User: My target is a transmembrane protein from Candidatus Magnetomorum sp. HK-1, possibly just one domain of it: MFSNRLYKILLFLIICLPAHALAQDRAQLMKAGFIAKFVQFTTWPAELSNQSDEFLITVIGKGSIHGVFEKLFKNKKFKDSPIKVKHISKVDDINNPNILFITRDMSSELNNIFEKIRNKSIMTVSDTDGFCKKGVLINFYITDKGTLHFELNSTVIKQTPLKINLLLLEIARVIH

The starting nanobody, numbered sequentially along its chain, is: EVQLVESGGGLVQAGGSLRLSCVASGISIKDEFLAWYRQPPGNERDWVATILWDATFYADSVKGRFTVSRDNAKNTLYLQMNSLEPEDTATYYCWDLYRDIWGQGTLVTVSS

In silico complex, binder last:
């Protein structure tokens, strides 16, 4: 009697968990797909970016999105350079990437990140409410219809060495 | 103008197969993030499959039975559906993430 009730509760939880995990993986896949598009619409000025033979995507903080980037971008190129994905946890380990993806748990470190990457040609990307307003260049959000969209910080766009095609601005939510 | 047009739907018996096509015009599909969704009668649209470059992804309910692919020369996205079940009955849509555009859909009915 007692074990039968516990078994039914555990079975219910198992069924629900796969559905939630699948939805989270799909959202992260869409973010990776959008990042590929952002690269298409962006130019890194050579004199202000890294001189590496690799296009470096660094994820700072906790989570699993770096695994999605590793799978999707495996054996792919951005700007004719092989893509490398790094996952770090400390601001001091940021080593001049082309893209820096900033996870939610890095909220208290944002000012330190911005000081570390000041005046560098780095595309900052996040998926956390309020990060774009605080100075992240591009932030993903979910619309009231439940769809994935992105916002851009117009002040950061004016200040960044990156050259961003105006077509990207036409489809973004612009944060001032 | 960018358009996506699905075709290949119809009536099929359970255990049968169909291949859906989505022909794109106004864009090249080569580097697009494309997906198949389906809407069962009286229900919301559900994700089915995604393709970007040579990477493919599937919902658990269709994994092993459905295959997404594309032919860049024909500018066409495909969905090969095998071992069809009555639960696969839906209107199937193709979708482009970047432009947030949908086709008009093609109806698949799977009978017992």

How does it sit?

Expert: It lies against a largely helical surface. From CDR1, Phe33 covers target Leu29, Met30 and Gly33, while Glu32 forms a salt bridge with target Lys37. CDR2 reaches target Leu72, Phe73 and Lys76, CDR3 meets target Met30, Phe34 and Lys37, and framework Trp47 rests on target Arg26. All structures and outcomes here are computed predictions, not laboratory measurements.

User: What happens with Phe33Tyr in CDR1 plus Asp54Glu in CDR2?

Expert: The pair is predicted to be tolerated, with little net change. Tyr33 keeps target Leu29 and Met30 but loses Gly33, and Glu54 preserves the salt bridge to target Lys76. The pose shifts: binder Leu52 leaves target Leu72, and binder Tyr98 trades target Gly33 for Phe41, Leu168 and Ile171. Gains and losses may cancel. The starting design remains the running best.

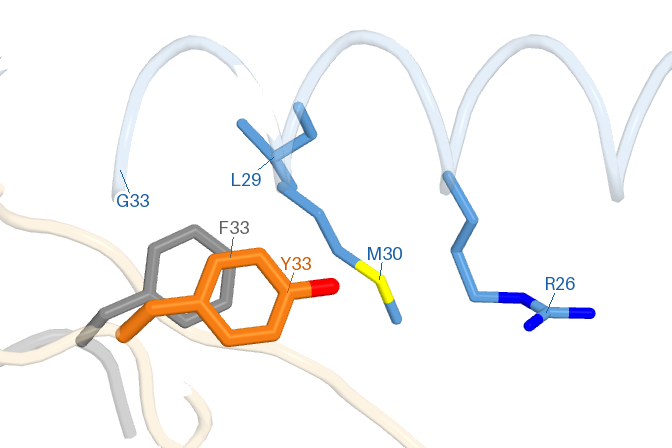
Phe33Tyr near target Leu29, Met30 and Gly33, with the old side chain gray, the new one orange and target residues blue. The close-ups each come from a single predicted structure, whose polar contacts are dashed; a bond that most other predictions lack is treated as absent in the text.

User: And Leu52Asp in CDR2 with Tyr98Trp in CDR3?

Expert: This variant is predicted to destabilize the complex severely. Leu52 originally touches target Leu72, while Tyr98 lies against target Gly33, Phe34 and Lys37 and hydrogen-bonds to the Gly33 backbone. No reliable pose remains. A charge on a greasy surface or an oversized ring could be responsible.

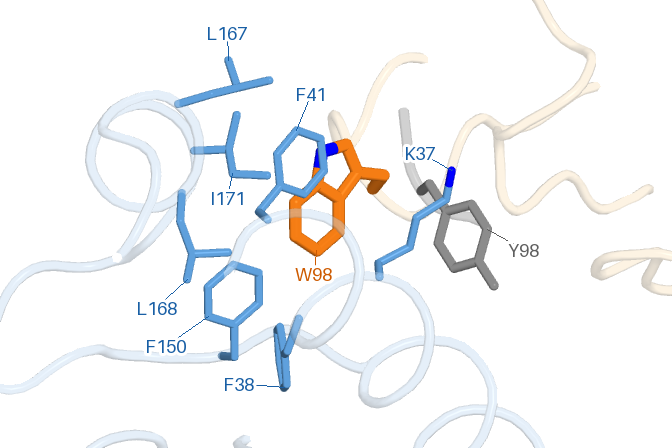
Tyr98Trp with target Lys37, Phe38, Phe41 and their neighbors.

User: What about Leu52His alone?

Expert: It is predicted to be highly damaging. The leucine's contact with target Leu72 gives way to an uncertain placement of the nanobody. Histidine is more polar and rigid, which suggests this spot favors a nonpolar side chain.

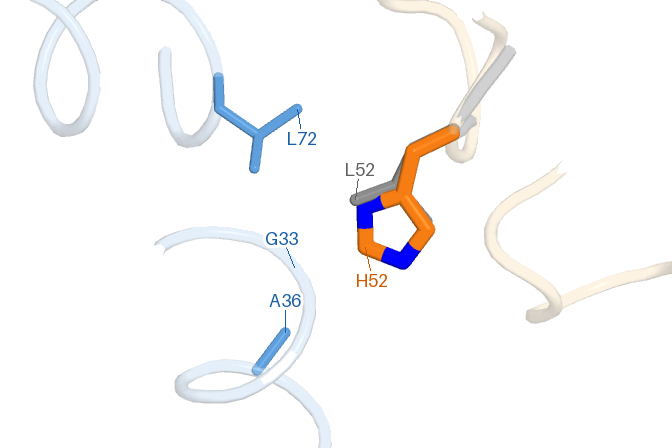
Leu52His beside target Gly33, Ala36 and Leu72.

User: How does Tyr98Arg fare?

Expert: Strong destabilization is predicted, with no dependable binding mode. Arginine removes the ring lying against target Phe34 and would bring positive charge near target Lys37, both plausible penalties.

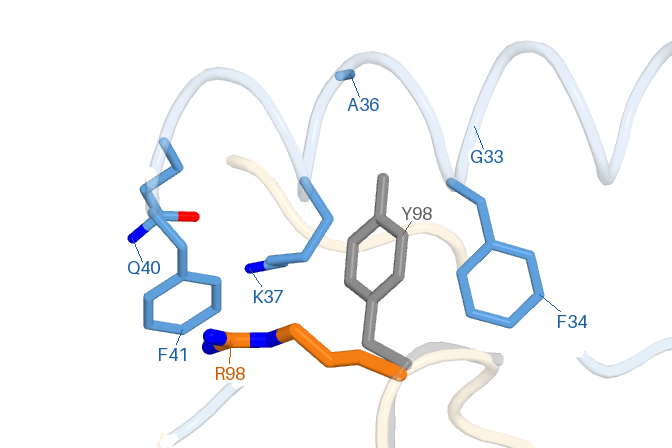
Tyr98Arg laid onto the earlier design's pose, near target Gly33, Phe34, Lys37 and Phe41.

User: And Tyr98His?

Expert: This is also predicted to be very damaging, and the pose is unresolved. Histidine keeps a ring, but a smaller, more polar one, probably a poor substitute against target Phe34 and the hydrocarbon stem of Lys37.

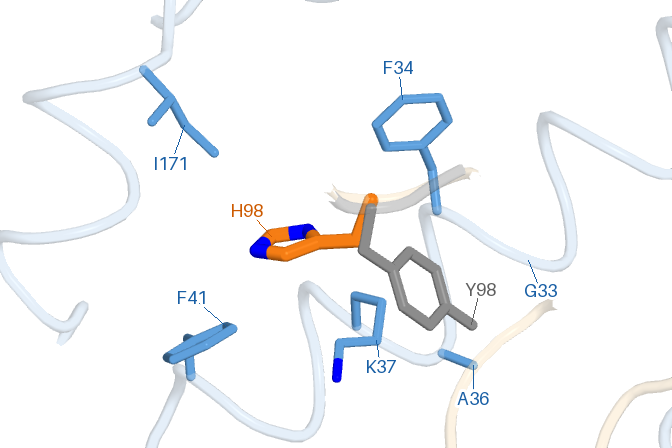
Tyr98His among target Gly33, Phe34, Lys37, Phe41 and Ile171.

User: What does Trp53Val do in CDR2?

Expert: It is predicted to destabilize the complex greatly. Tryptophan spans target Ala36, Phe73 and Lys76, whereas the valine variant has no trustworthy pose. Valine is hydrophobic too, but likely too short to cover that patch.

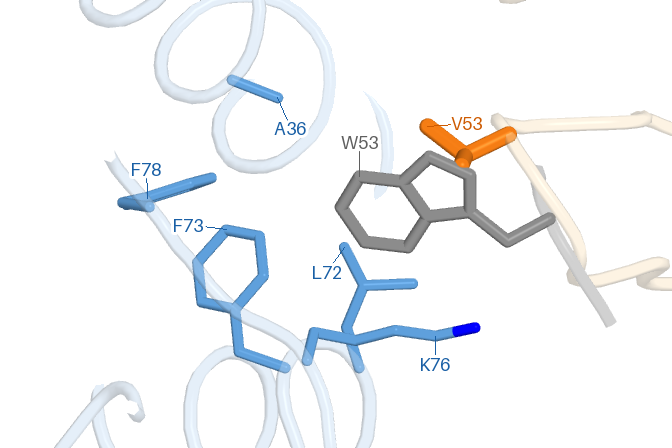
Trp53Val facing target Ala36, Leu72, Phe73, Lys76 and Phe78.

User: What about Asp54Arg and Phe57Trp, both in CDR2?

Expert: Together they are predicted to be severely damaging, leaving the docking uncertain. Asp54 pairs with target Lys76, which arginine would be expected to repel. Phe57 rests on target Leu29 and Leu72, where tryptophan may be too bulky. Their effects cannot be separated.

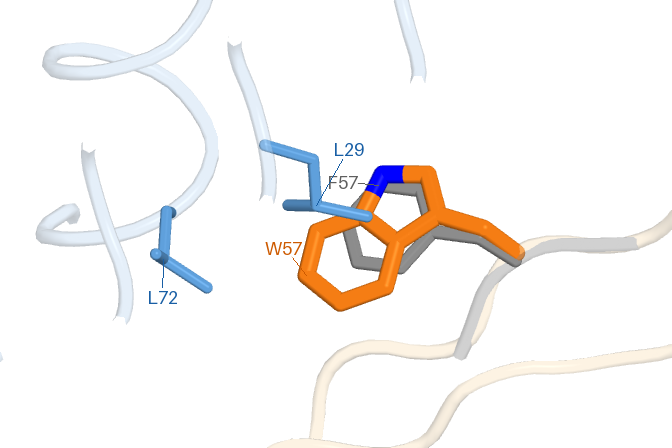
Phe57Trp laid onto the earlier design's pose, beside target Leu29 and Leu72.

User: How about Leu97Thr in CDR3?

Expert: A large destabilization is predicted. Leucine nestles against target Met30 and Phe34, and with threonine no convincing pose emerges. A shorter, hydroxyl-bearing side chain presumably covers these nonpolar residues poorly.

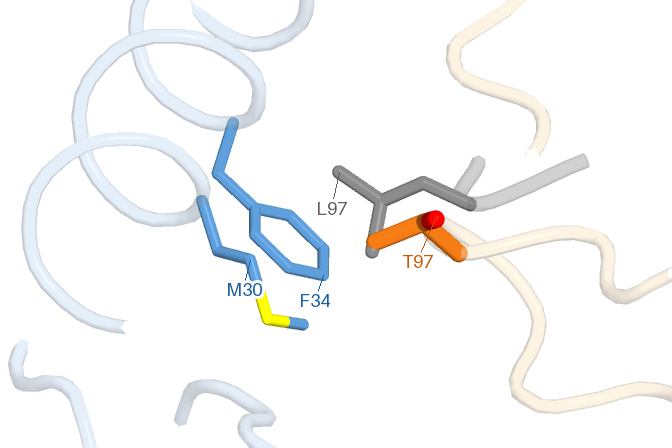
Leu97Thr next to target Met30 and Phe34.

User: And Phe33Trp with Thr50Ala in CDR2?

Expert: This combination is predicted to be heavily damaging, without a settled pose. Both original residues touch target Leu29, and Phe33 also covers target Met30 and Gly33. Tryptophan might crowd the helix, or alanine might leave a gap. The running best is still the starting design.

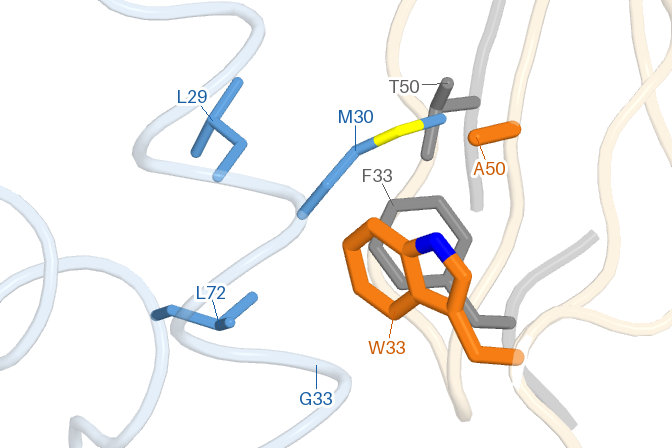
Phe33Trp and Thr50Ala with target Leu29, Met30, Gly33 and Leu72.

User: What does Phe33Tyr do by itself?

Expert: It is predicted to be advantageous, and becomes the running best. The ring keeps target Leu29 and Met30 but loses Gly33, and binder Thr50 loses target Leu29, so the contacts do not explain the gain. Comparison with the earlier pair suggests that Asp54Glu offsets the benefit.

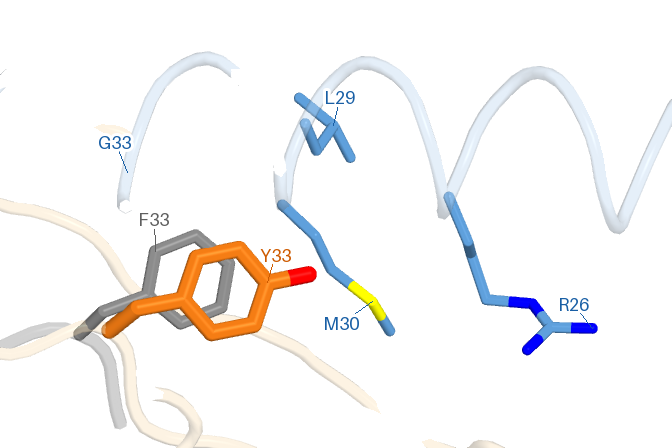
Phe33Tyr alongside target Arg26, Leu29, Met30 and Gly33.

User: On that background, what about Glu32Arg in CDR1?

Expert: The substitution is predicted to destabilize the complex sharply. The salt bridge to target Lys37 becomes a close encounter between positive charges, and the pose moves. Repulsion is the likely cause.

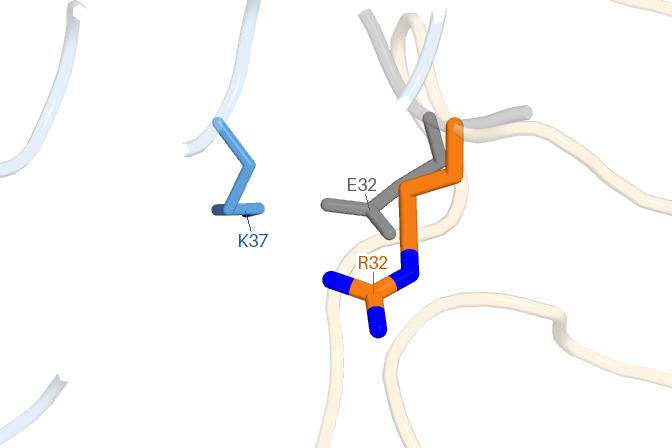
Glu32Arg near target Lys37.

User: How do Tyr98Phe and Arg99Ala fare in CDR3?

Expert: They are predicted to stabilize the complex, and both enter the running best. There, Tyr98 had touched target Phe34 and Lys37; Phe98 keeps these and adds target Phe41, Leu168 and Ile171. Dropping the hydroxyl may let the ring settle into this hydrophobic pocket. Elsewhere, binder Glu32, Leu52 and Phe57 gain packing against target Lys37, Ala32 and Asp25, respectively. Neither Arg99 nor Ala99 touches the target consistently, but an indirect effect is possible, so the credit belongs to the pair.

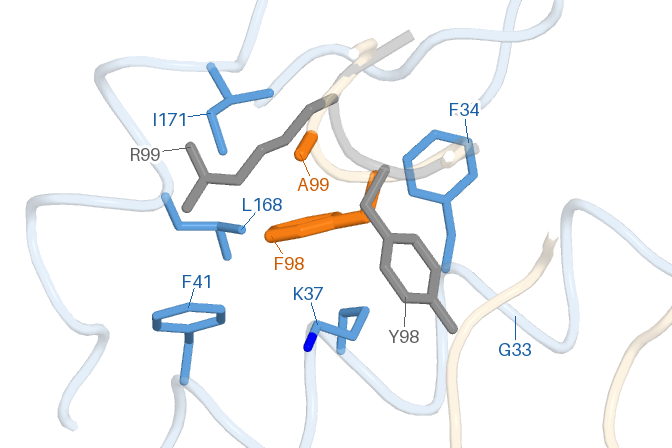
Tyr98Phe and Arg99Ala with target Phe34, Lys37, Phe41, Leu168 and Ile171.

User: And Phe57Leu?

Expert: This is predicted to be advantageous, and is carried into the running best. Phe57 by now lies against target Asp25 and Arg26; leucine retains them and adds target Leu22 and Leu29. Binder framework Tyr37 also gains a hydrogen bond to target Arg26. The smaller, branched side chain seems to fit the helix more snugly.

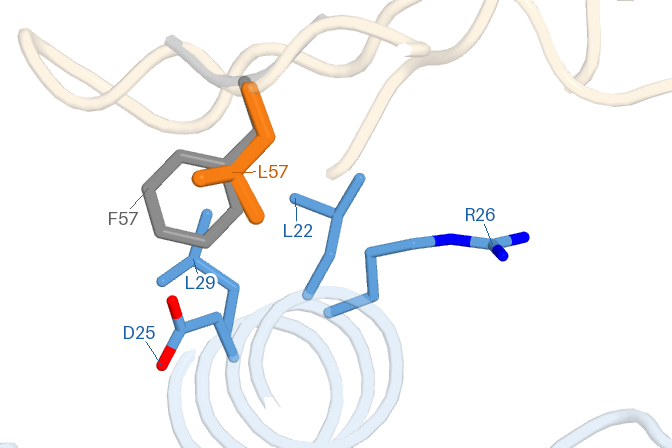
Phe57Leu against target Leu22, Asp25, Arg26 and Leu29.

User: What happens with Phe98Asn?

Expert: It is predicted to be damaging. Asparagine hydrogen-bonds to the backbone of target Gly33 and still touches Lys37, but gives up Phe34, Phe41, Leu168 and Ile171. The polar bond apparently cannot repay the lost hydrophobic packing, so Phe98 stays.

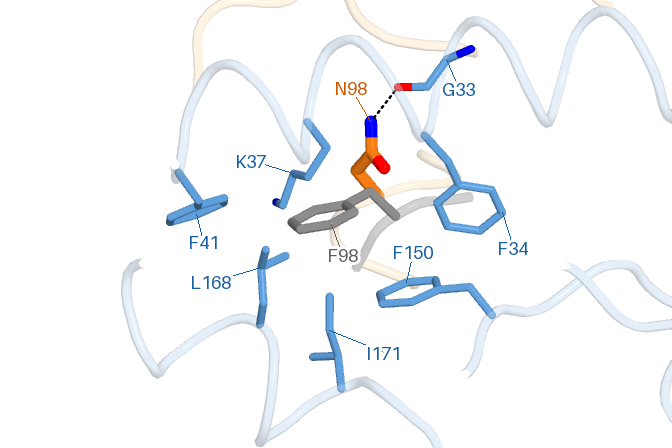
Phe98Asn with target Gly33, Phe34, Lys37, Phe41, Leu168 and Ile171.

User: What about Tyr33Asn with Ala59Val in CDR2?

Expert: This variant is predicted to destabilize the complex substantially, and is not kept. Asn33 replaces the ring's packing on target Leu29 and Met30 with a hydrogen bond to the Leu29 backbone. Binder Thr50 regains target Leu29 as binder Ala55 loses it. Position 59 only grazes target Leu22 either way, so the missing ring is the likelier cause, though it is not isolated.

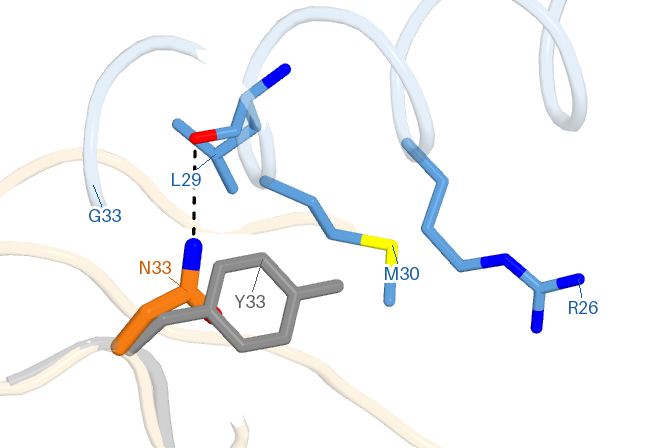
Tyr33Asn near target Arg26, Leu29, Met30 and Gly33.

User: Which design is best overall?

Expert: The one carrying Phe33Tyr, Phe57Leu, Tyr98Phe and Arg99Ala. It is predicted to be far better than the start, with a confidently modelled interface: EVQLVESGGGLVQAGGSLRLSCVASGISIKDEYLAWYRQPPGNERDWVATILWDATLYADSVKGRFTVSRDNAKNTLYLQMNSLEPEDTATYYCWDLFADIWGQGTLVTVSS

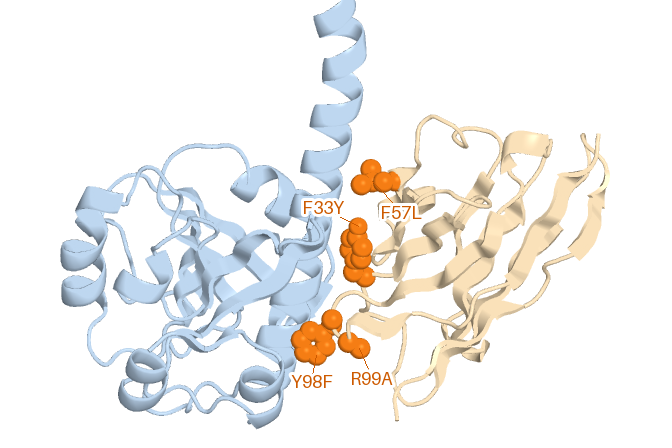
The final complex, with the target pale blue, the binder pale orange and side chains that differ from the start as orange spheres.

User: So what does this target want from a binder?

Expert: The predictions favor well-fitted hydrophobic side chains along the target helix from Leu22 to Lys37. On the binder, that means leucine at 57 against target Leu22 and Leu29, tyrosine at 33 over target Leu29 and Met30, leucine at 52 against target Ala32 and Gly33, and leucine at 97 on target Met30 and Phe34. Large nonpolar rings suit the flanking patches: Trp53 by target Leu72 and Phe73, and Phe98 by target Phe41, Leu168 and Ile171.

They also favor an acid at binder 32 for target Lys37. Binder Tyr37 and Trp47 meet target Arg26, and Trp95 meets target Met30, though no variant changes them. Binder Asp54 is retained, but its salt bridge is absent from the final model.

The predictions disfavor positive charge near target Lys37, a small residue at binder 53, and polar replacements at binder 52, 97 or 98, even where a backbone hydrogen bond forms in exchange.